User: How can a nanobody grip a surface where exposed hydrophobic side chains lie among charged ones? That is the problem at this site on a nucleotidyltransferase domain-containing protein from the Bacteroidota/Chlorobiota group.

Target: MYGLKSLEMKQIISVLEDFLEVEEAVIFGSRAMGNYRRSSDVDIALKGRLVNGEVTARVGAALNGLPGKPFRFDVVCYSELDNPVLIEHIGRVGQVLYRKRFAGFRLDPDSDYIR

Starting nanobody: QVQLQESGGGLVQAGGSLRLSCAASGNIFSILPMGWYRQAPGKERELVASILSTGRTDYADSVKGRFTISRDNAKNTVYLQMNSLKPEDTAVYYCAALAAKTPTGLRSRDSAEIYWGQGTQVTVSS

Predicted structure:
Amino acid sequence: MYGLKSLEMKQIISVLEDFLEVEEAVIFGSRAMGNYRRSSDVDIALKGRLVNGEVTARVGAALNGLPGKPFRFDVVCYSELDNPVLIEHIGRVGQVLYRKRFAGFRLDPDSDYIR
Amino acid sequence: QVQLQESGGGLVQAGGSLRLSCAASGNIFSILPMGWYRQAPGKERELVASILSTGRTDYADSVKGRFTISRDNAKNTVYLQMNSLKPEDTAVYYCAALAAKTPTGLRSRDSAEIYWGQGTQVTVSS
């Protein structure tokens, strides 16, 4: 999917899950369009009311800290974008690769996480 | 810390409509997803609808096209418009909110909690 191995996708999702500010992550660029190479950048836009430049930089650092990949992550804060060509591109070709869900959070102190 | 108050439940005939509201109060600094769960007698609590702070919605298949979730972020309130109600929609409906415990440093699932309302009964008669 998007030219990423199953393990790479799981690692990306695991990183994104650790940032509660990140409510959605949208893949765009060549990997969303299907015209990528193995070494193409992975372009990701972050969405959420608490996402800002600092959160975005920390997510980018965490993703680019993942070992053993021939590509880099380009992570942007969607709400801070001011390039209308880029905004239109993301809207047209962007695909949601991650959405925050209730699953895995505690229902109460003595119960399992929500399934 | 966060308190949720549901309203709008009641008794309605099949084919009717109800609108549920849920207002959040207390330590509401970082409410993120909000949603509605329901639980019928003898059944597990199930997700009905959820809405992100971005406006993105998600629905259980059993309610798609009949129910609409919306939110007012300024009021920290979520709504569930329920149309074309069926007897199988009969349940206690619970408001849920995922809220961050702190405004910064959200690096783990332990940084947030799910908060629940007391529930409001919806009964759909044949």

Reply: It has to cover the greasy patches while leaving each charge with water or a partner. Every structure and change in binding described here is a prediction rather than a measurement. Numbering runs sequentially along each chain, without an antibody scheme.

User: What do S53D in CDR2 and S111I in CDR3 do together?

Reply: Predicted affinity falls sharply, and no reliable binding pose emerges. The binder's Ser53 hydrogen-bonds to target Glu23 and rests against Arg49, while Ser111 only grazes target Leu20. Aspartate may repel Glu23, though this design cannot separate the two mutations.

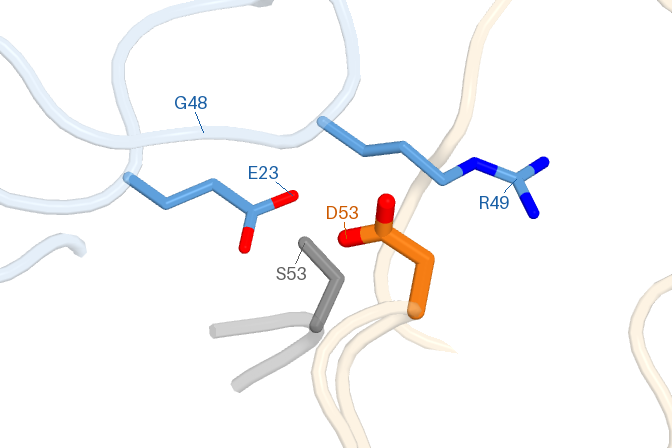
S53D near target Glu23 and Arg49, with the old side chain gray, the new one orange and target residues blue. In every panel, a dashed line is a polar contact in that particular model; the description keeps to bonds found in a majority of the models.

User: What about L32K in CDR1?

Reply: It causes a large fall in predicted affinity. Leu32 sits against target Leu20, Glu23 and Leu50, whereas the lysine design has no dependable pose. Burying a charge between two leucines probably costs more than the nearby glutamate repays.

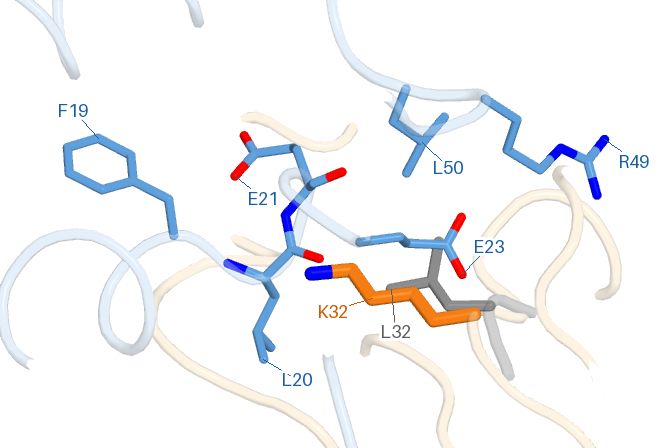
L32K laid onto the template's pose, near target Leu20, Glu23 and Leu50.

User: And L98W in CDR3?

Reply: Predicted affinity falls steeply. Leu98 fits against target Lys100, Phe102 and Phe105, and with tryptophan the binder's placement becomes uncertain. The double ring may be too bulky for that space.

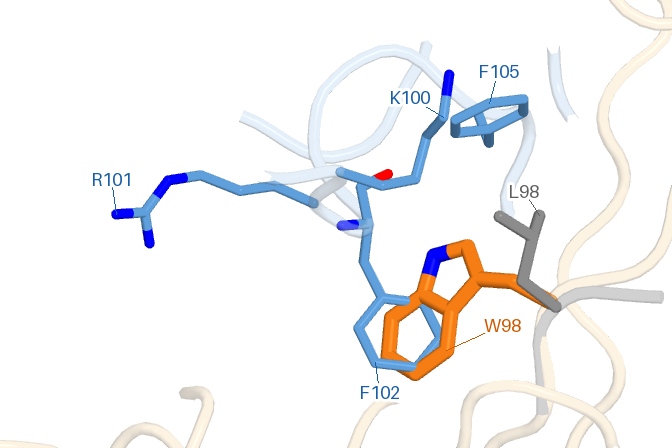
L98W laid onto the template's pose, near target Lys100, Phe102 and Phe105.

User: How does L32P fare?

Reply: Predicted affinity falls far below the template's, with no trustworthy pose. Proline adds no charge, but it likely cannot match leucine's reach toward target Leu20 and Leu50, and it may distort CDR1.

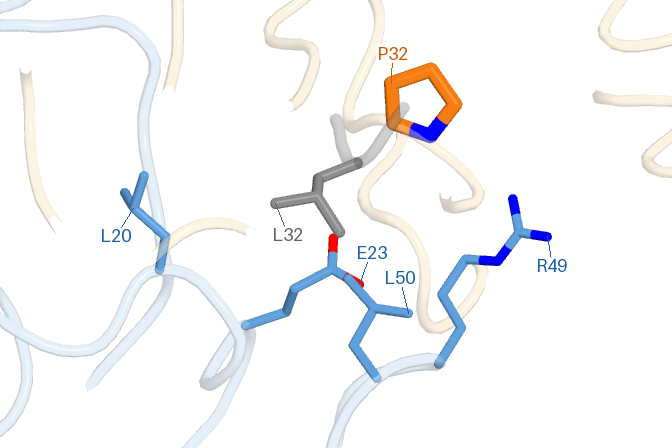
L32P laid onto the template's pose, near target Leu20, Glu23 and Leu50.

User: What does R56Y in CDR2 do?

Reply: Predicted affinity rises, and this design becomes the template. Arg56 forms a salt bridge with target Glu24 but also lies against the positive Arg99. Tyrosine gives up the bridge and keeps the contact with Arg99, suggesting that relief from repulsion outweighs the lost pairing.

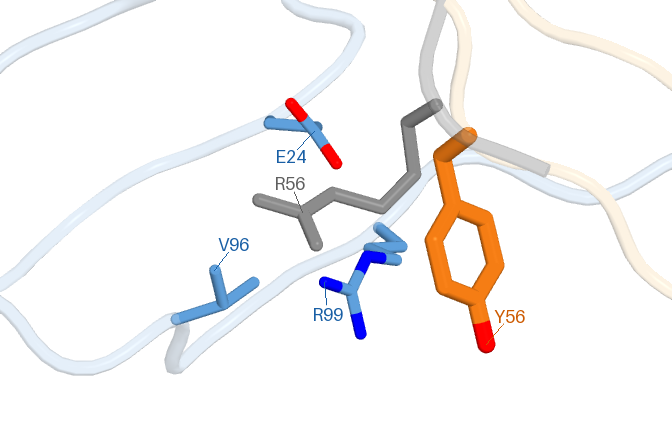
R56Y near target Glu24 and Arg99.

User: And I28T in CDR1?

Reply: Predicted affinity holds about level, so Ile28 stays. Isoleucine only brushes target Arg49, while threonine makes a backbone hydrogen bond to it. Such a bond needs no particular side chain and brings no evident benefit here.

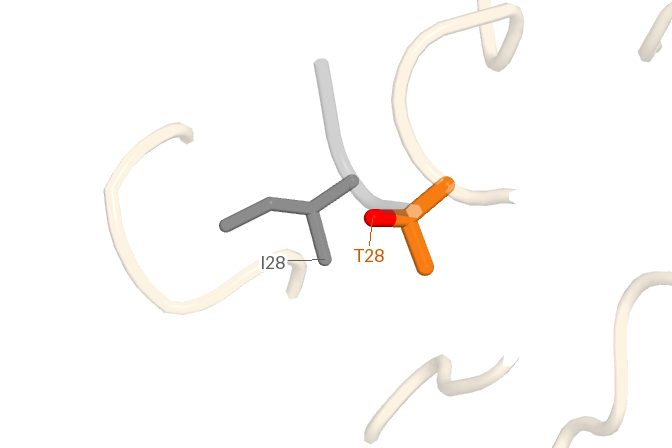
I28T, with no target residue near enough to draw.

User: What happens with S50G in CDR2?

Reply: Predicted affinity falls. Ser50 touches target Phe102, but glycine keeps no lasting contact. The pose shifts and binder Leu98 loses target Phe105, so even this small side chain may help seat the nanobody.

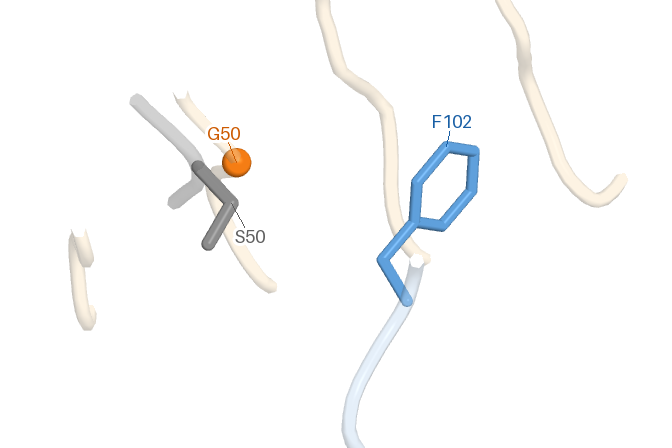
S50G near target Phe102.

User: What about P33I in CDR1?

Reply: This brings a rise in predicted affinity, and Ile33 joins Tyr56 in the template. Where the preceding template's proline contacts only target Phe102, isoleucine also reaches Lys100 and Arg101. Its branched hydrocarbon probably fills the space along that loop better.

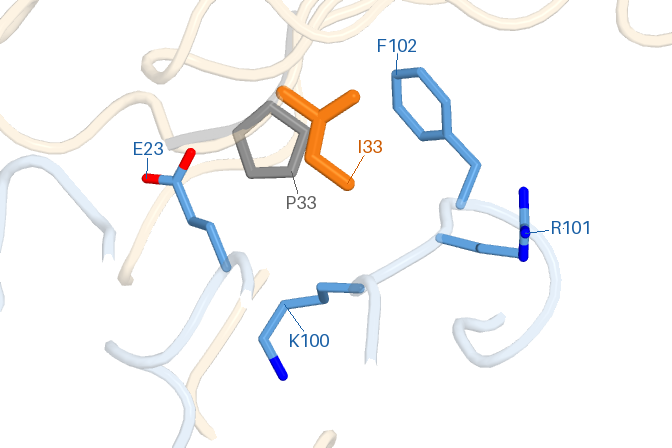
P33I near target Lys100, Arg101 and Phe102.

User: And I33S?

Reply: Predicted affinity falls a long way. Serine retains only target Phe102, and binder Leu32, Leu52 and Ala112 lose contacts too, although binder Leu47 picks up target Ala103. A small polar group seems a poor substitute for isoleucine's bulk.

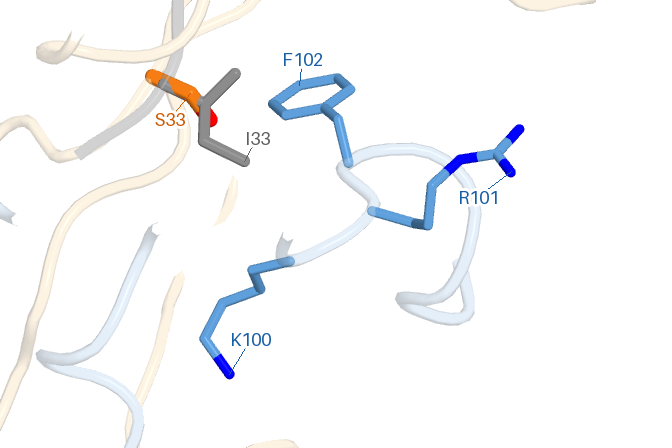
I33S near target Lys100, Arg101 and Phe102.

User: How about I33V together with Y56R?

Reply: The fall in predicted affinity is large. With no credible pose, nothing shows what becomes of the contacts with the target's Arg99 to Phe102 stretch. Valine is shorter and arginine may restore repulsion from Arg99, but neither mutation can be blamed alone.

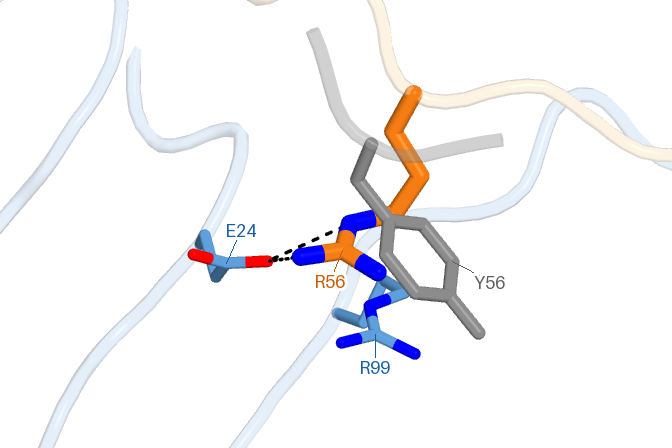
Y56R near target Glu24 and Arg99.

User: What do G105T and A112G in CDR3 do?

Reply: Predicted affinity rises, and both enter the template. Gly105's backbone hydrogen bond to target Glu21 gives way to threonine's glancing contacts with Glu21, Glu54 and Arg58. Ala112 rests on target Leu20 and Phe105, which glycine merely skims. Binder Leu98 gains contact with target Lys100, so the loop may settle differently, but the contacts do not clearly explain the gain or assign it to either mutation.

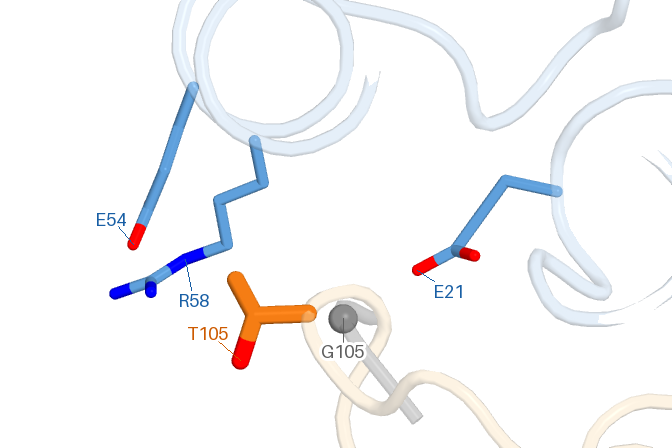
G105T near target Glu21, Glu54 and Arg58.

User: And S111N in CDR3?

Reply: Predicted affinity is essentially unchanged, and the template keeps serine. Both residues just brush target Leu20, as might be expected of a tolerant edge position, although binder Leu98 loses target Lys100.

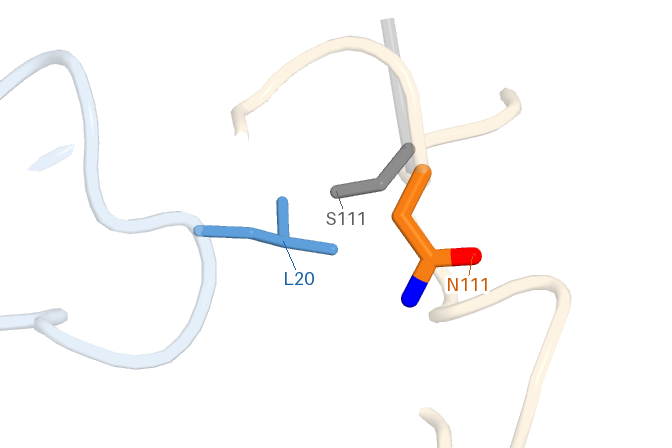
S111N near target Leu20.

User: What does T54F in CDR2 do?

Reply: It leaves predicted affinity about the same, so Thr54 stays. Phenylalanine still lies against target Glu24 and Lys47 but lacks threonine's hydrogen bond to Glu24. Binder Leu52 trades target Glu23 and Glu24 for Arg99, to which binder Tyr56 gains a hydrogen bond. These changes may cancel.

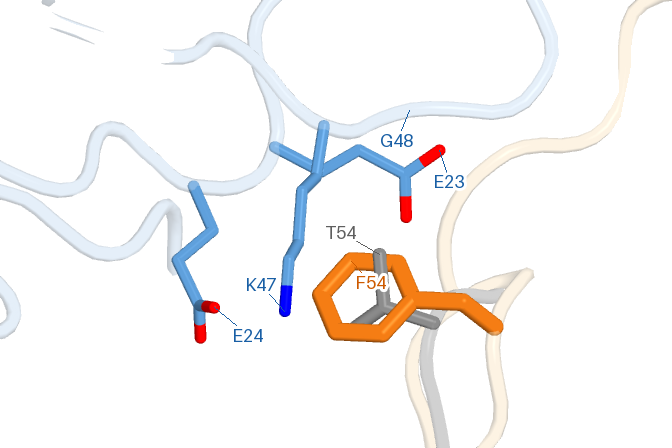
T54F near target Glu24 and Lys47.

User: How does I33A with T105G fare?

Reply: Predicted affinity falls heavily. Ala33 keeps target Phe102 but loses Lys100 and Arg101, Gly105 recovers its backbone bond to target Glu21, and the pose shifts. The resemblance to I33S suggests that lost bulk matters, though T105G may contribute.

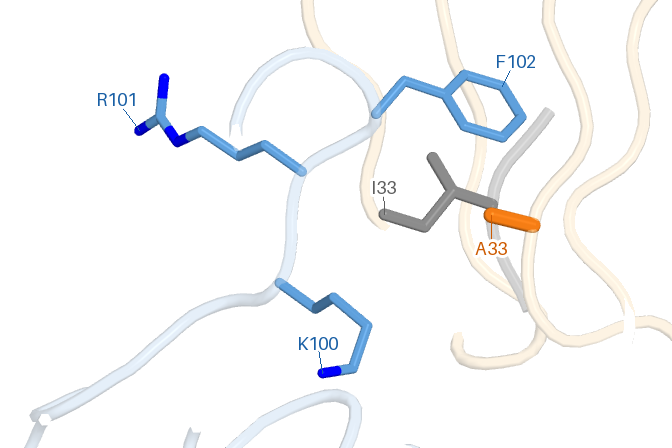
I33A near target Lys100, Arg101 and Phe102.

User: What about I114E in CDR3?

Reply: There is a steep fall in predicted affinity. The binder's Ile114 nestles against target Phe102, Phe105 and Leu107. Glutamate keeps Phe102 and hydrogen-bonds to the backbone of target Ala103, but loses the other two, and binder Leu98 also leaves Phe105. A charge probably suits this greasy patch poorly, and new CDR1 contacts with target Arg49 and Leu50 do not compensate.

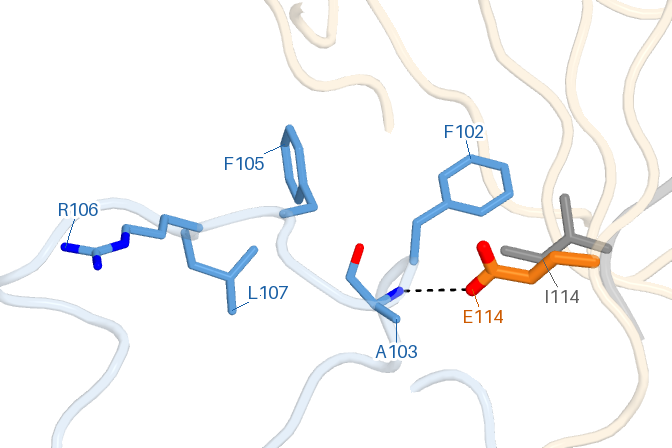
I114E near target Phe102, Ala103, Phe105 and Leu107.

User: And I28T with S30R in CDR1?

Reply: Predicted affinity falls. In this template Ile28 has a backbone hydrogen bond to target Arg49, which Thr28 loses, while Arg30, like serine, hardly reaches target Leu50. Farther away, binder Leu98 and Ile114 lose target Lys100 and Phe102, respectively. I28T alone is neutral on an earlier template, which casts suspicion on S30R without settling it.

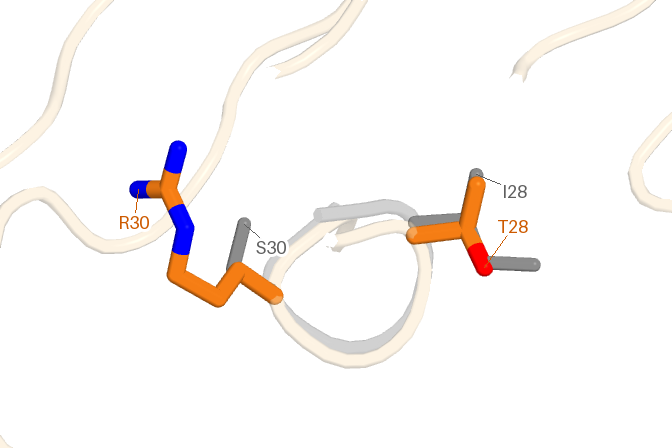
I28T and S30R, with no target residue near enough to draw.

User: Which design is best overall?

Reply: The template carrying P33I, R56Y, G105T and A112G, whose predicted affinity is far above the start's and whose interface is modelled with confidence.

Its sequence: QVQLQESGGGLVQAGGSLRLSCAASGNIFSILIMGWYRQAPGKERELVASILSTGYTDYADSVKGRFTISRDNAKNTVYLQMNSLKPEDTAVYYCAALAAKTPTTLRSRDSGEIYWGQGTQVTVSS

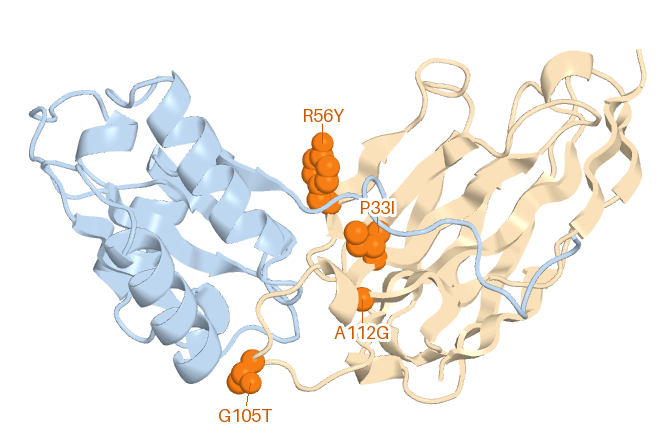
The final complex, with the target pale blue, the binder pale orange and the mutated side chains as orange spheres.

User: What does this target want from a binder?

Reply: The predictions favor medium-sized aliphatic side chains at the core: binder Leu32 against target Leu20 and Leu50, and binder Ile33, Leu98 and Ile114 around the target loop bearing Phe102 and Phe105. Around these they favor small polar residues, with binder Ser50 touching target Phe102 and binder Ser53 hydrogen-bonding to target Glu23. They also favor a neutral Tyr56 beside target Arg99, and Thr105 with Gly112 as a pair in CDR3.

In the binder, they argue against lysine or proline at 32, small residues at 33, glycine at 50, tryptophan at 98 and glutamate at 114. Placing like charges opposite target Arg99, and probably Glu23, also looks best avoided.